A binder at this site faces a mixed chemical problem: on a small surface of helices and loops, nonpolar side chains lie among polar ones and charges of both signs. The target is a Cro/C1-type HTH DNA-binding domain-containing protein from Eubacteriales, and the binder is a nanobody. All structures and binding outcomes here are computer predictions, not measurements.

Target sequence: MKNKVISINDYGKVRITLKNVMDKQKISRNALARAINARFEVIDKWYNGNVEKIDADVLARICFVLECAPADIIHYEPTNNID

Starting nanobody: EVQLVESGGGVVQPGGSLRLSCAASGFDITLNGMYWYRQAAGIERELIASILNRRYIYYVDSVKGRFTISRDNSENTMYLQMNSLRAEDTGLYYCAKPRSDDNPFILFPSPDDLVWGQGTLVTVSS

Backbone model:
């Protein structure tokens, strides 16, 4: 039997669900951006799930205003495939 | 149009309780700092409580332990529960919010930067 080298090349994805939280509370992207003193483009990236680097300060401000936890808006979706 | 309407004032004996309401329209109270001020006759309005969210609340020393600020986001309404009322609590009570939608979470605002309600009168007397 050969030595099995396991390399993690597909370790799942992080999904941002801020859109769902904001839509449920009927809070617009512009309103949230103004409330946390951030540029609209910052919130727009979060809303559309296009965040590759999580800015902890922005996350804290979002959680502050929406009175939610990071786990309400950031989710890890693991891969199904480990060989 | 932004409006703030206070209610719940009245006449109460010392040691009594009142609950003031501030019904907000034209904006979302969860996206703002919200404030209670009071004004005794011949005196400038005094900040007595601030709420930014449930974890960031300020009270002036004279009301700490007796008054509780809160809000009901589903009703877009802020409250002030006033217990153990004293004669010196007599005055006109105002709710307020920041005039600007930019940077609206300030614990100690300048009065010049606020939008005000009309006020509700609280009288504490025997």
């Amino acid at each position: 039997m050969k030595n099995k080298v396991i390399s993690i090349n597909d370790y799942g994805k992080v999904r941002i669900t801020l859109k769902n939280v904001m839509d449920k509370q009927k809070i617009s992207r512009n309103a949230l951006a103004r409330a946390i003193n951030a540029r609209f483009e910052v919130i727009d990236k979060w809303y559309n799930g296009n965040v590759e680097k999580i800015d902890a300060d922005v996350l804290a401000r979002i959680c502050f205003v929406l009175e939610c936890a990071p786990a309400d808006i950031i989710h890890y979706e693991p891969t199904n495939n480990i060989d | 149009e932004v409006q703030l309407v206070e209610s719940g004032g009245g006449v109460v004996q010392p040691g009594g309780s009142l609950r003031l309401s501030c019904a907000a329209s034209g904006f979302d109270i969860t996206l703002n700092g919200m404030y209670w001020y009071r004004q005794a006759a011949g005196i400038e309005r005094e900040l007595i409580a601030s709420i930014l969210n449930r974890r960031y609340i300020y009270y002036v020393d004279s009301v700490k332990g007796r008054f509780t600020i809160s809000r009901d986001n589903s009703e877009n309404t802020m409250y002030l529960q006033m217990n153990s009322l004293r004669a010196e609590d007599t005055g006109l009570y105002y709710c307020a919010k920041p005039r600007s939608d930019d940077n609206p979470f300030i614990l100690f605002p300048s009065p010049d930067d606020l939008v005000w309600g009309q006020g509700t009168l609280v009288t504490v007397s025997s």

Numbering runs sequentially along each chain, not by an antibody scheme. Each step mutates the binder and is compared with the parent sequence, the best design so far.

The starting nanobody has no reliably modelled position on the target, so what comes of T30I+Y56N, in CDR1 and CDR2? Predicted affinity rises sharply, and this variant becomes the parent sequence. The new Ile30 grazes target Gln25, Ile27, Val65 and Leu66, while Asn56 just reaches target Phe64. A more nonpolar residue at 30 or less bulk at 56 could help, but neither mutation is tested alone.

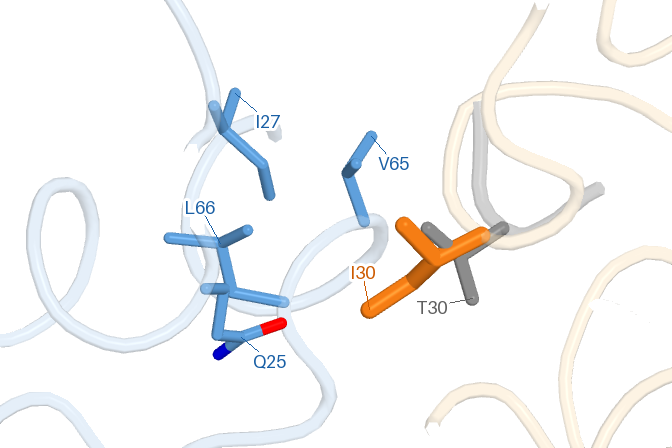
T30I, with the old side chain in gray, the new one in orange, and target Gln25, Ile27, Val65 and Leu66 in blue. These views use one predicted model apiece and draw its polar contacts as dashes; the text follows the consensus of the predictions, so the two can differ.

What does L31I, an exchange of isomers in CDR1, do? Predicted affinity falls steeply. Binder Leu31 nestles against target Ile27, Ala31 and Ala35, whereas the variant cannot be placed with confidence. Isoleucine is similarly hydrophobic but branches nearer the backbone, which suggests that shape matters here.

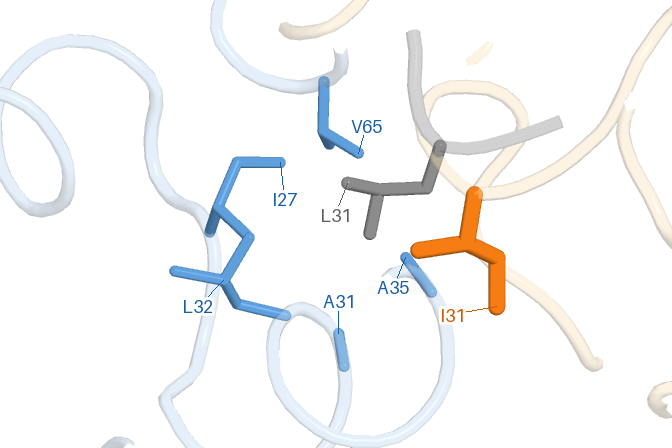
L31I beside target Ile27, Ala31, Leu32, Ala35 and Val65.

How does P104V fare in CDR3? It lowers predicted affinity. The proline rests on target Ala35, but valine finds no lasting contact, and the backbone hydrogen bond from binder Asn103 to target Arg34 disappears. Proline's ring may hold the loop in a shape that supports both interactions.

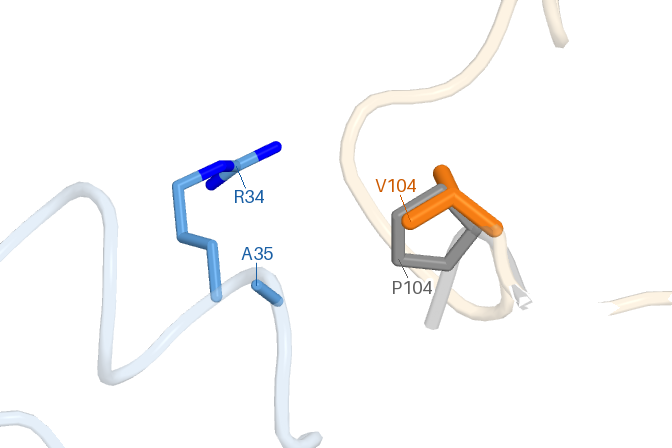
P104V with target Arg34 and Ala35.

What follows when D101G removes a CDR3 side chain? Predicted affinity falls. The aspartate lies against target Arg34 and forms a salt bridge with it, while glycine keeps no steady contact. Binder Asp102 and Asn103 also lose their bonds to that arginine, so Asp101 probably helps position its neighbours.

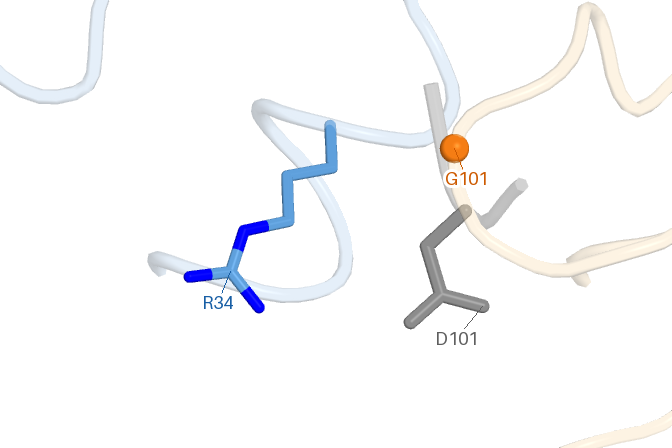
D101G with target Arg34.

Back in CDR1, what is the effect of L31T? The result is a fall in predicted affinity. The smaller, more polar threonine keeps target Ala35 but gives up Ile27 and Ala31, a likely source of the loss. Binder Ile30 settles onto target Ile27, while binder Asn103 loses its backbone hydrogen bond. The contacts do not explain why threonine costs less than isoleucine.

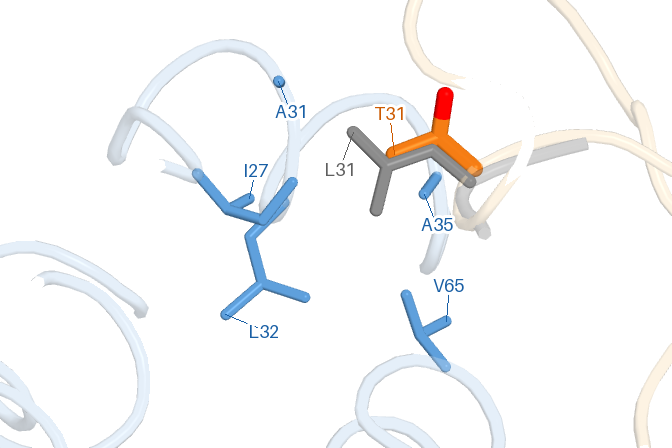
L31T beside target Ile27, Ala31, Leu32, Ala35 and Val65.

How does CDR3 respond to P104N? Predicted affinity drops. Asparagine only brushes target Ala35, where proline sits snugly. Binder Ile30 gains contact with target Val65, but binder Leu52 leaves target Phe64, and binder Asp102 and Asn103 lose their bonds to target Arg34. Since polar and nonpolar replacements both lose ground, proline's geometry seems to be what counts.

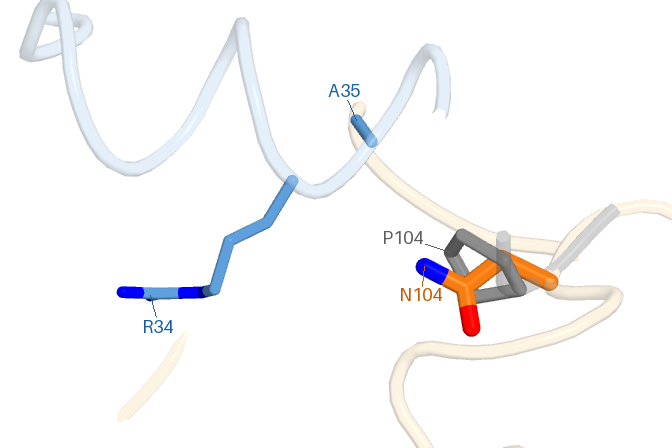
P104N with target Arg34 and Ala35.

What happens when N53Y+D102Y puts tyrosines into CDR2 and CDR3? Predicted affinity falls a long way, and no dependable complex emerges. In the parent sequence, Asn53 hydrogen-bonds to the backbone of target Phe64 and fits against both Phe64 and Glu67, while binder Asp102 pairs with target Arg34. A ring at 53 might crowd that fit, but the mutations' effects cannot be separated.

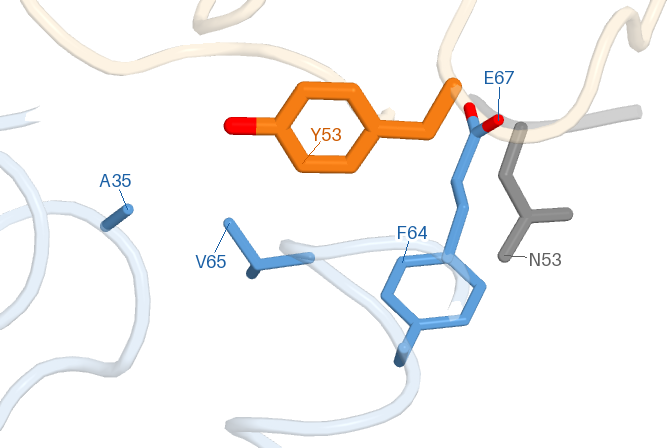
N53Y with target Ala35, Phe64, Val65 and Glu67.

What about the single mutation D102G? Here predicted affinity falls. The aspartate's salt bridge to target Arg34 goes, and glycine supplies no stable contact in return. Binder Asp101 and Asn103 lose their hold on that arginine too, perhaps because glycine loosens the loop.

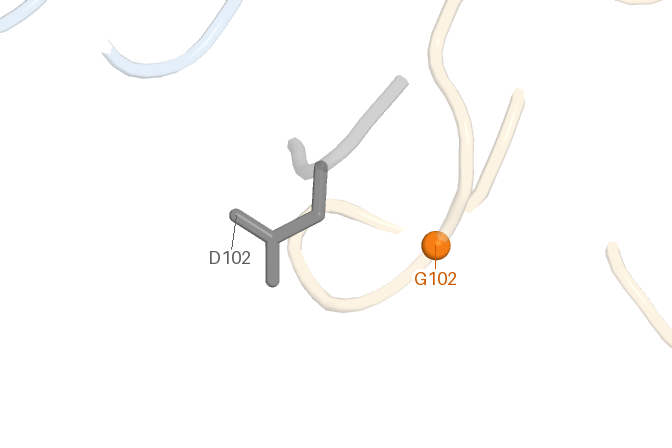
D102G, with the old binder overlaid on the new pose and no target residue near enough to draw.

What does shortening a CDR2 side chain with L52V do? It brings a large fall in predicted affinity. Leucine presses against target Phe64, and with valine the binder's placement becomes uncertain. Valine may be too short to reach the aromatic ring.

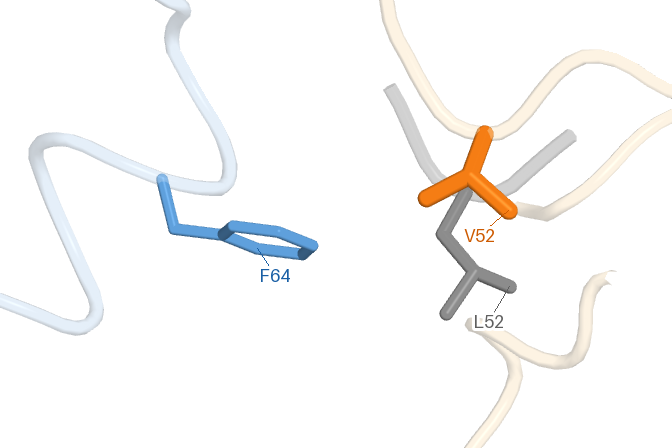
L52V with target Phe64.

How does L31G+D101A, spanning CDR1 and CDR3, turn out? Predicted affinity falls heavily, with no trustworthy binding arrangement. The mutations remove the leucine that covers target Ile27, Ala31 and Ala35, along with an aspartate that pairs with target Arg34. Both positions are sensitive in earlier steps, so either loss could contribute.

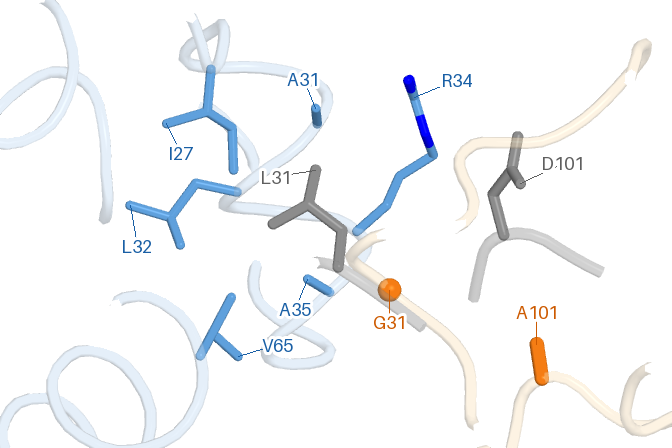
L31G+D101A with target Ile27, Ala31, Leu32, Arg34, Ala35 and Val65.

What results when D102W trades a CDR3 charge for an aromatic side chain? Predicted affinity rises, and the mutation joins the parent sequence. In place of the salt bridge to target Arg34, tryptophan lies against both Arg34 and target Asn37. Its broad ring probably buries more surface and may attract the arginine through a cation–π interaction. Together with D102G, this suggests that position 102 needs contact more than it needs charge.

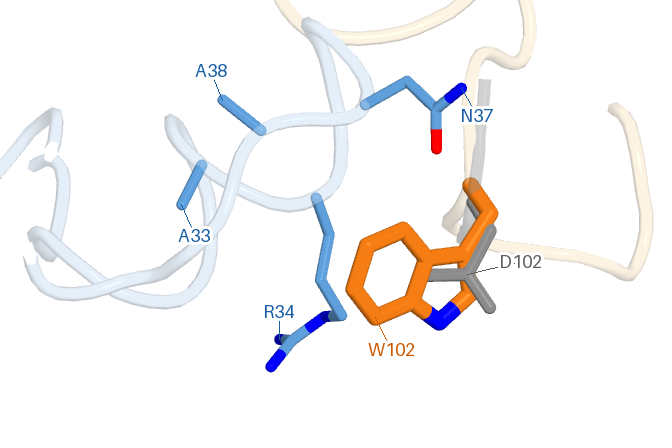
D102W among target Ala33, Arg34, Asn37 and Ala38.

With Trp102 in place, what does the neighbouring N103D do? Predicted affinity falls sharply. Asn103 bonds backbone to backbone with target Arg34, but the aspartate has no persistent contact, and binder Asp101 and Trp102 also come away from the arginine. Another negative charge near Asp101 may reshape the loop, so even a backbone bond can depend on the side chain.

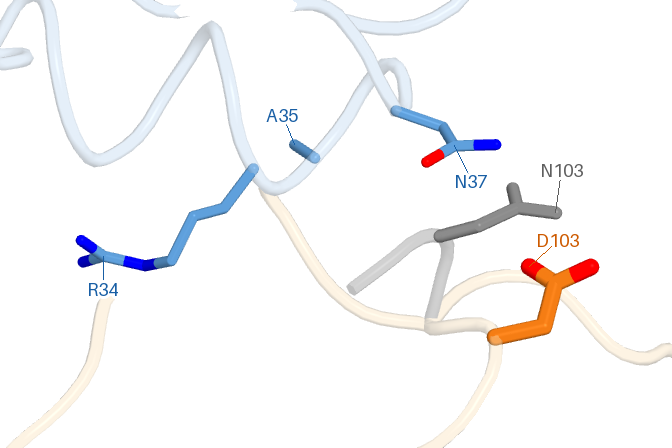
N103D with target Arg34, Ala35 and Asn37.

How does D28L in CDR1 compare with the parent sequence? It raises predicted affinity and is carried forward. Aspartate only skims target Lys26 and Ile27, whereas leucine sits firmly against Ile27. The likely benefit is a hydrophobic contact in place of a charge that forms no salt bridge with the nearby lysine.

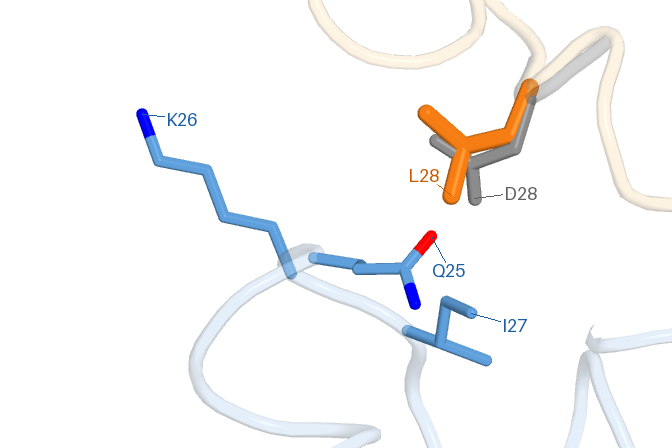
D28L with target Gln25, Lys26 and Ile27.

What comes of placing an amide in CDR1 with L31N? Predicted affinity drops steeply, and the complex is no longer modelled with confidence. Asparagine resembles leucine in outline, but the side chains that leucine covers, target Ile27, Ala31 and Ala35, offer no hydrogen bonds. Burying an amide there is presumably costly.

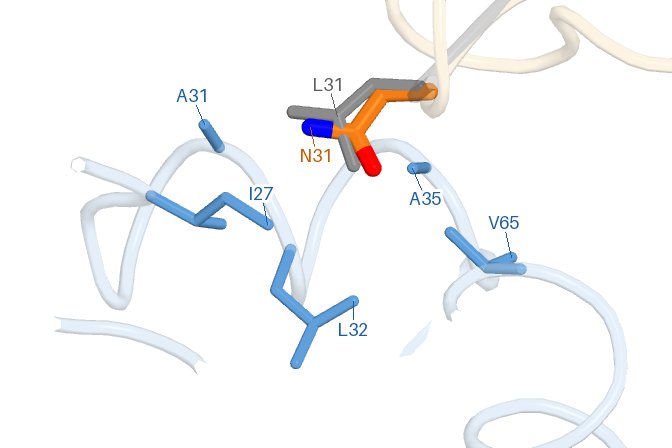
The L31N variant overlaid on the earlier design's pose, with target Ile27, Ala31, Leu32, Ala35 and Val65.

What does enlarging a CDR2 side chain with L52F do? Predicted affinity is essentially unchanged, and the parent sequence keeps leucine. Both residues lean on target Phe64. Given the result with valine, this position appears to need sufficient nonpolar reach, with no evident reward for an aromatic ring.

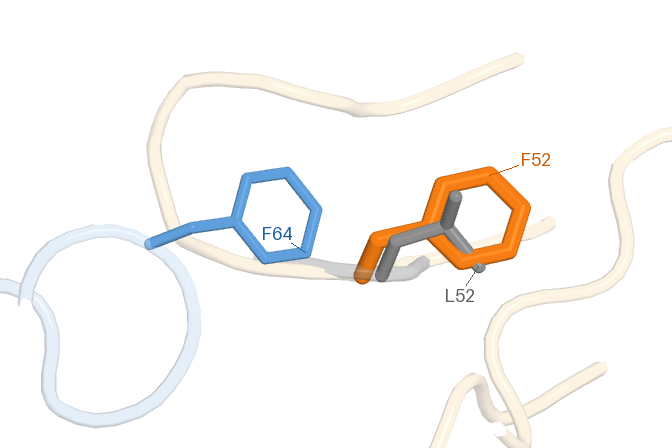
L52F with target Phe64.

What is the effect of the CDR3 charge reversal D101R? Predicted affinity falls. The new arginine still touches target Arg34, but the salt bridge gives way to closely spaced positive charges. That change probably outweighs a new hydrogen bond from binder Arg54 to the backbone of target Glu67.

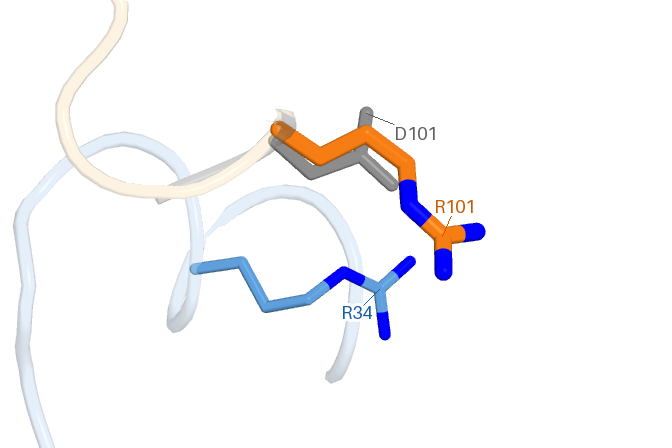
D101R with target Arg34.

How does R54K, a swap of basic residues in CDR2, fare? Predicted affinity holds about level, so arginine stays. Lysine retains the contact with target Glu67 and the hydrogen bond from the binder's backbone, but lacks the salt bridge. That bridge therefore seems to add little.

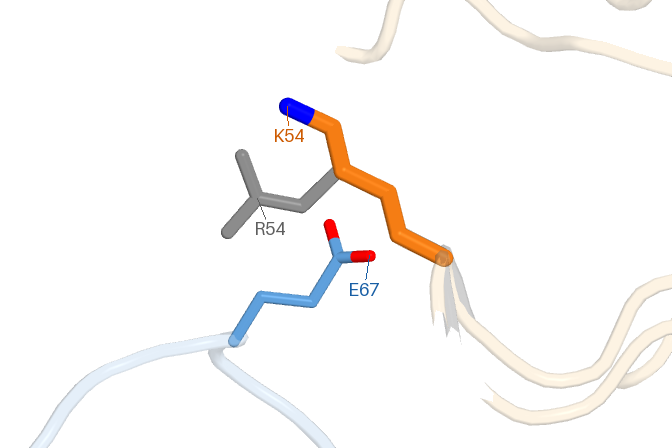
R54K with target Glu67.

The best design of the series carries D28L+T30I+Y56N+D102W. Its interface is confidently modelled, and its predicted affinity is far above that of the starting nanobody.

Its sequence: EVQLVESGGGVVQPGGSLRLSCAASGFLIILNGMYWYRQAAGIERELIASILNRRNIYYVDSVKGRFTISRDNSENTMYLQMNSLRAEDTGLYYCAKPRSDWNPFILFPSPDDLVWGQGTLVTVSS

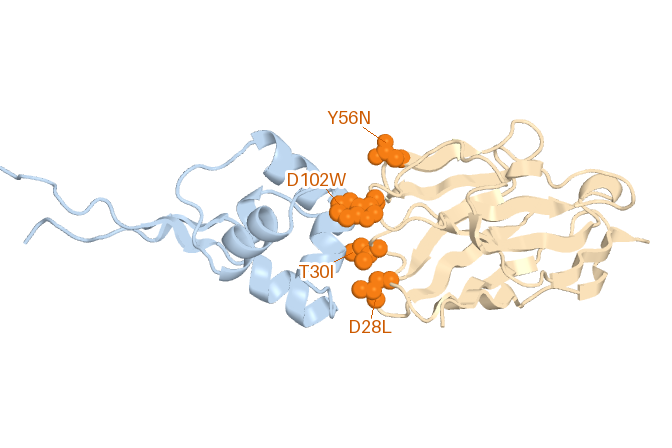
The whole final complex, with the target in pale blue, the binder in pale orange, and side chains that differ from the start as orange spheres.

For this target, the predictions favor nonpolar side chains in CDR1: Leu28 on target Ile27, Ile30 on target Leu66, and Leu31 across target Ile27, Ala31 and Ala35. In CDR2, they favor leucine or phenylalanine at 52 against target Phe64, with binder Asn53 bonding to that residue's backbone. Arginine or lysine serves at 54 beside target Glu67, which also forms a salt bridge with the binder's framework Arg71.

In CDR3, the favored arrangement surrounds target Arg34 with a negative charge from Asp101, an aromatic face from Trp102 and a backbone hydrogen bond from Asn103. Binder Pro104 meets target Ala35, and binder Phe105, never varied here, covers target Ala35, Phe64 and Val65. The predictions argue against polar or β-branched residues at binder position 31, a shortened side chain at 52, glycine at 101 or 102, positive charge at 101, aspartate at 103, and replacement of the proline at 104.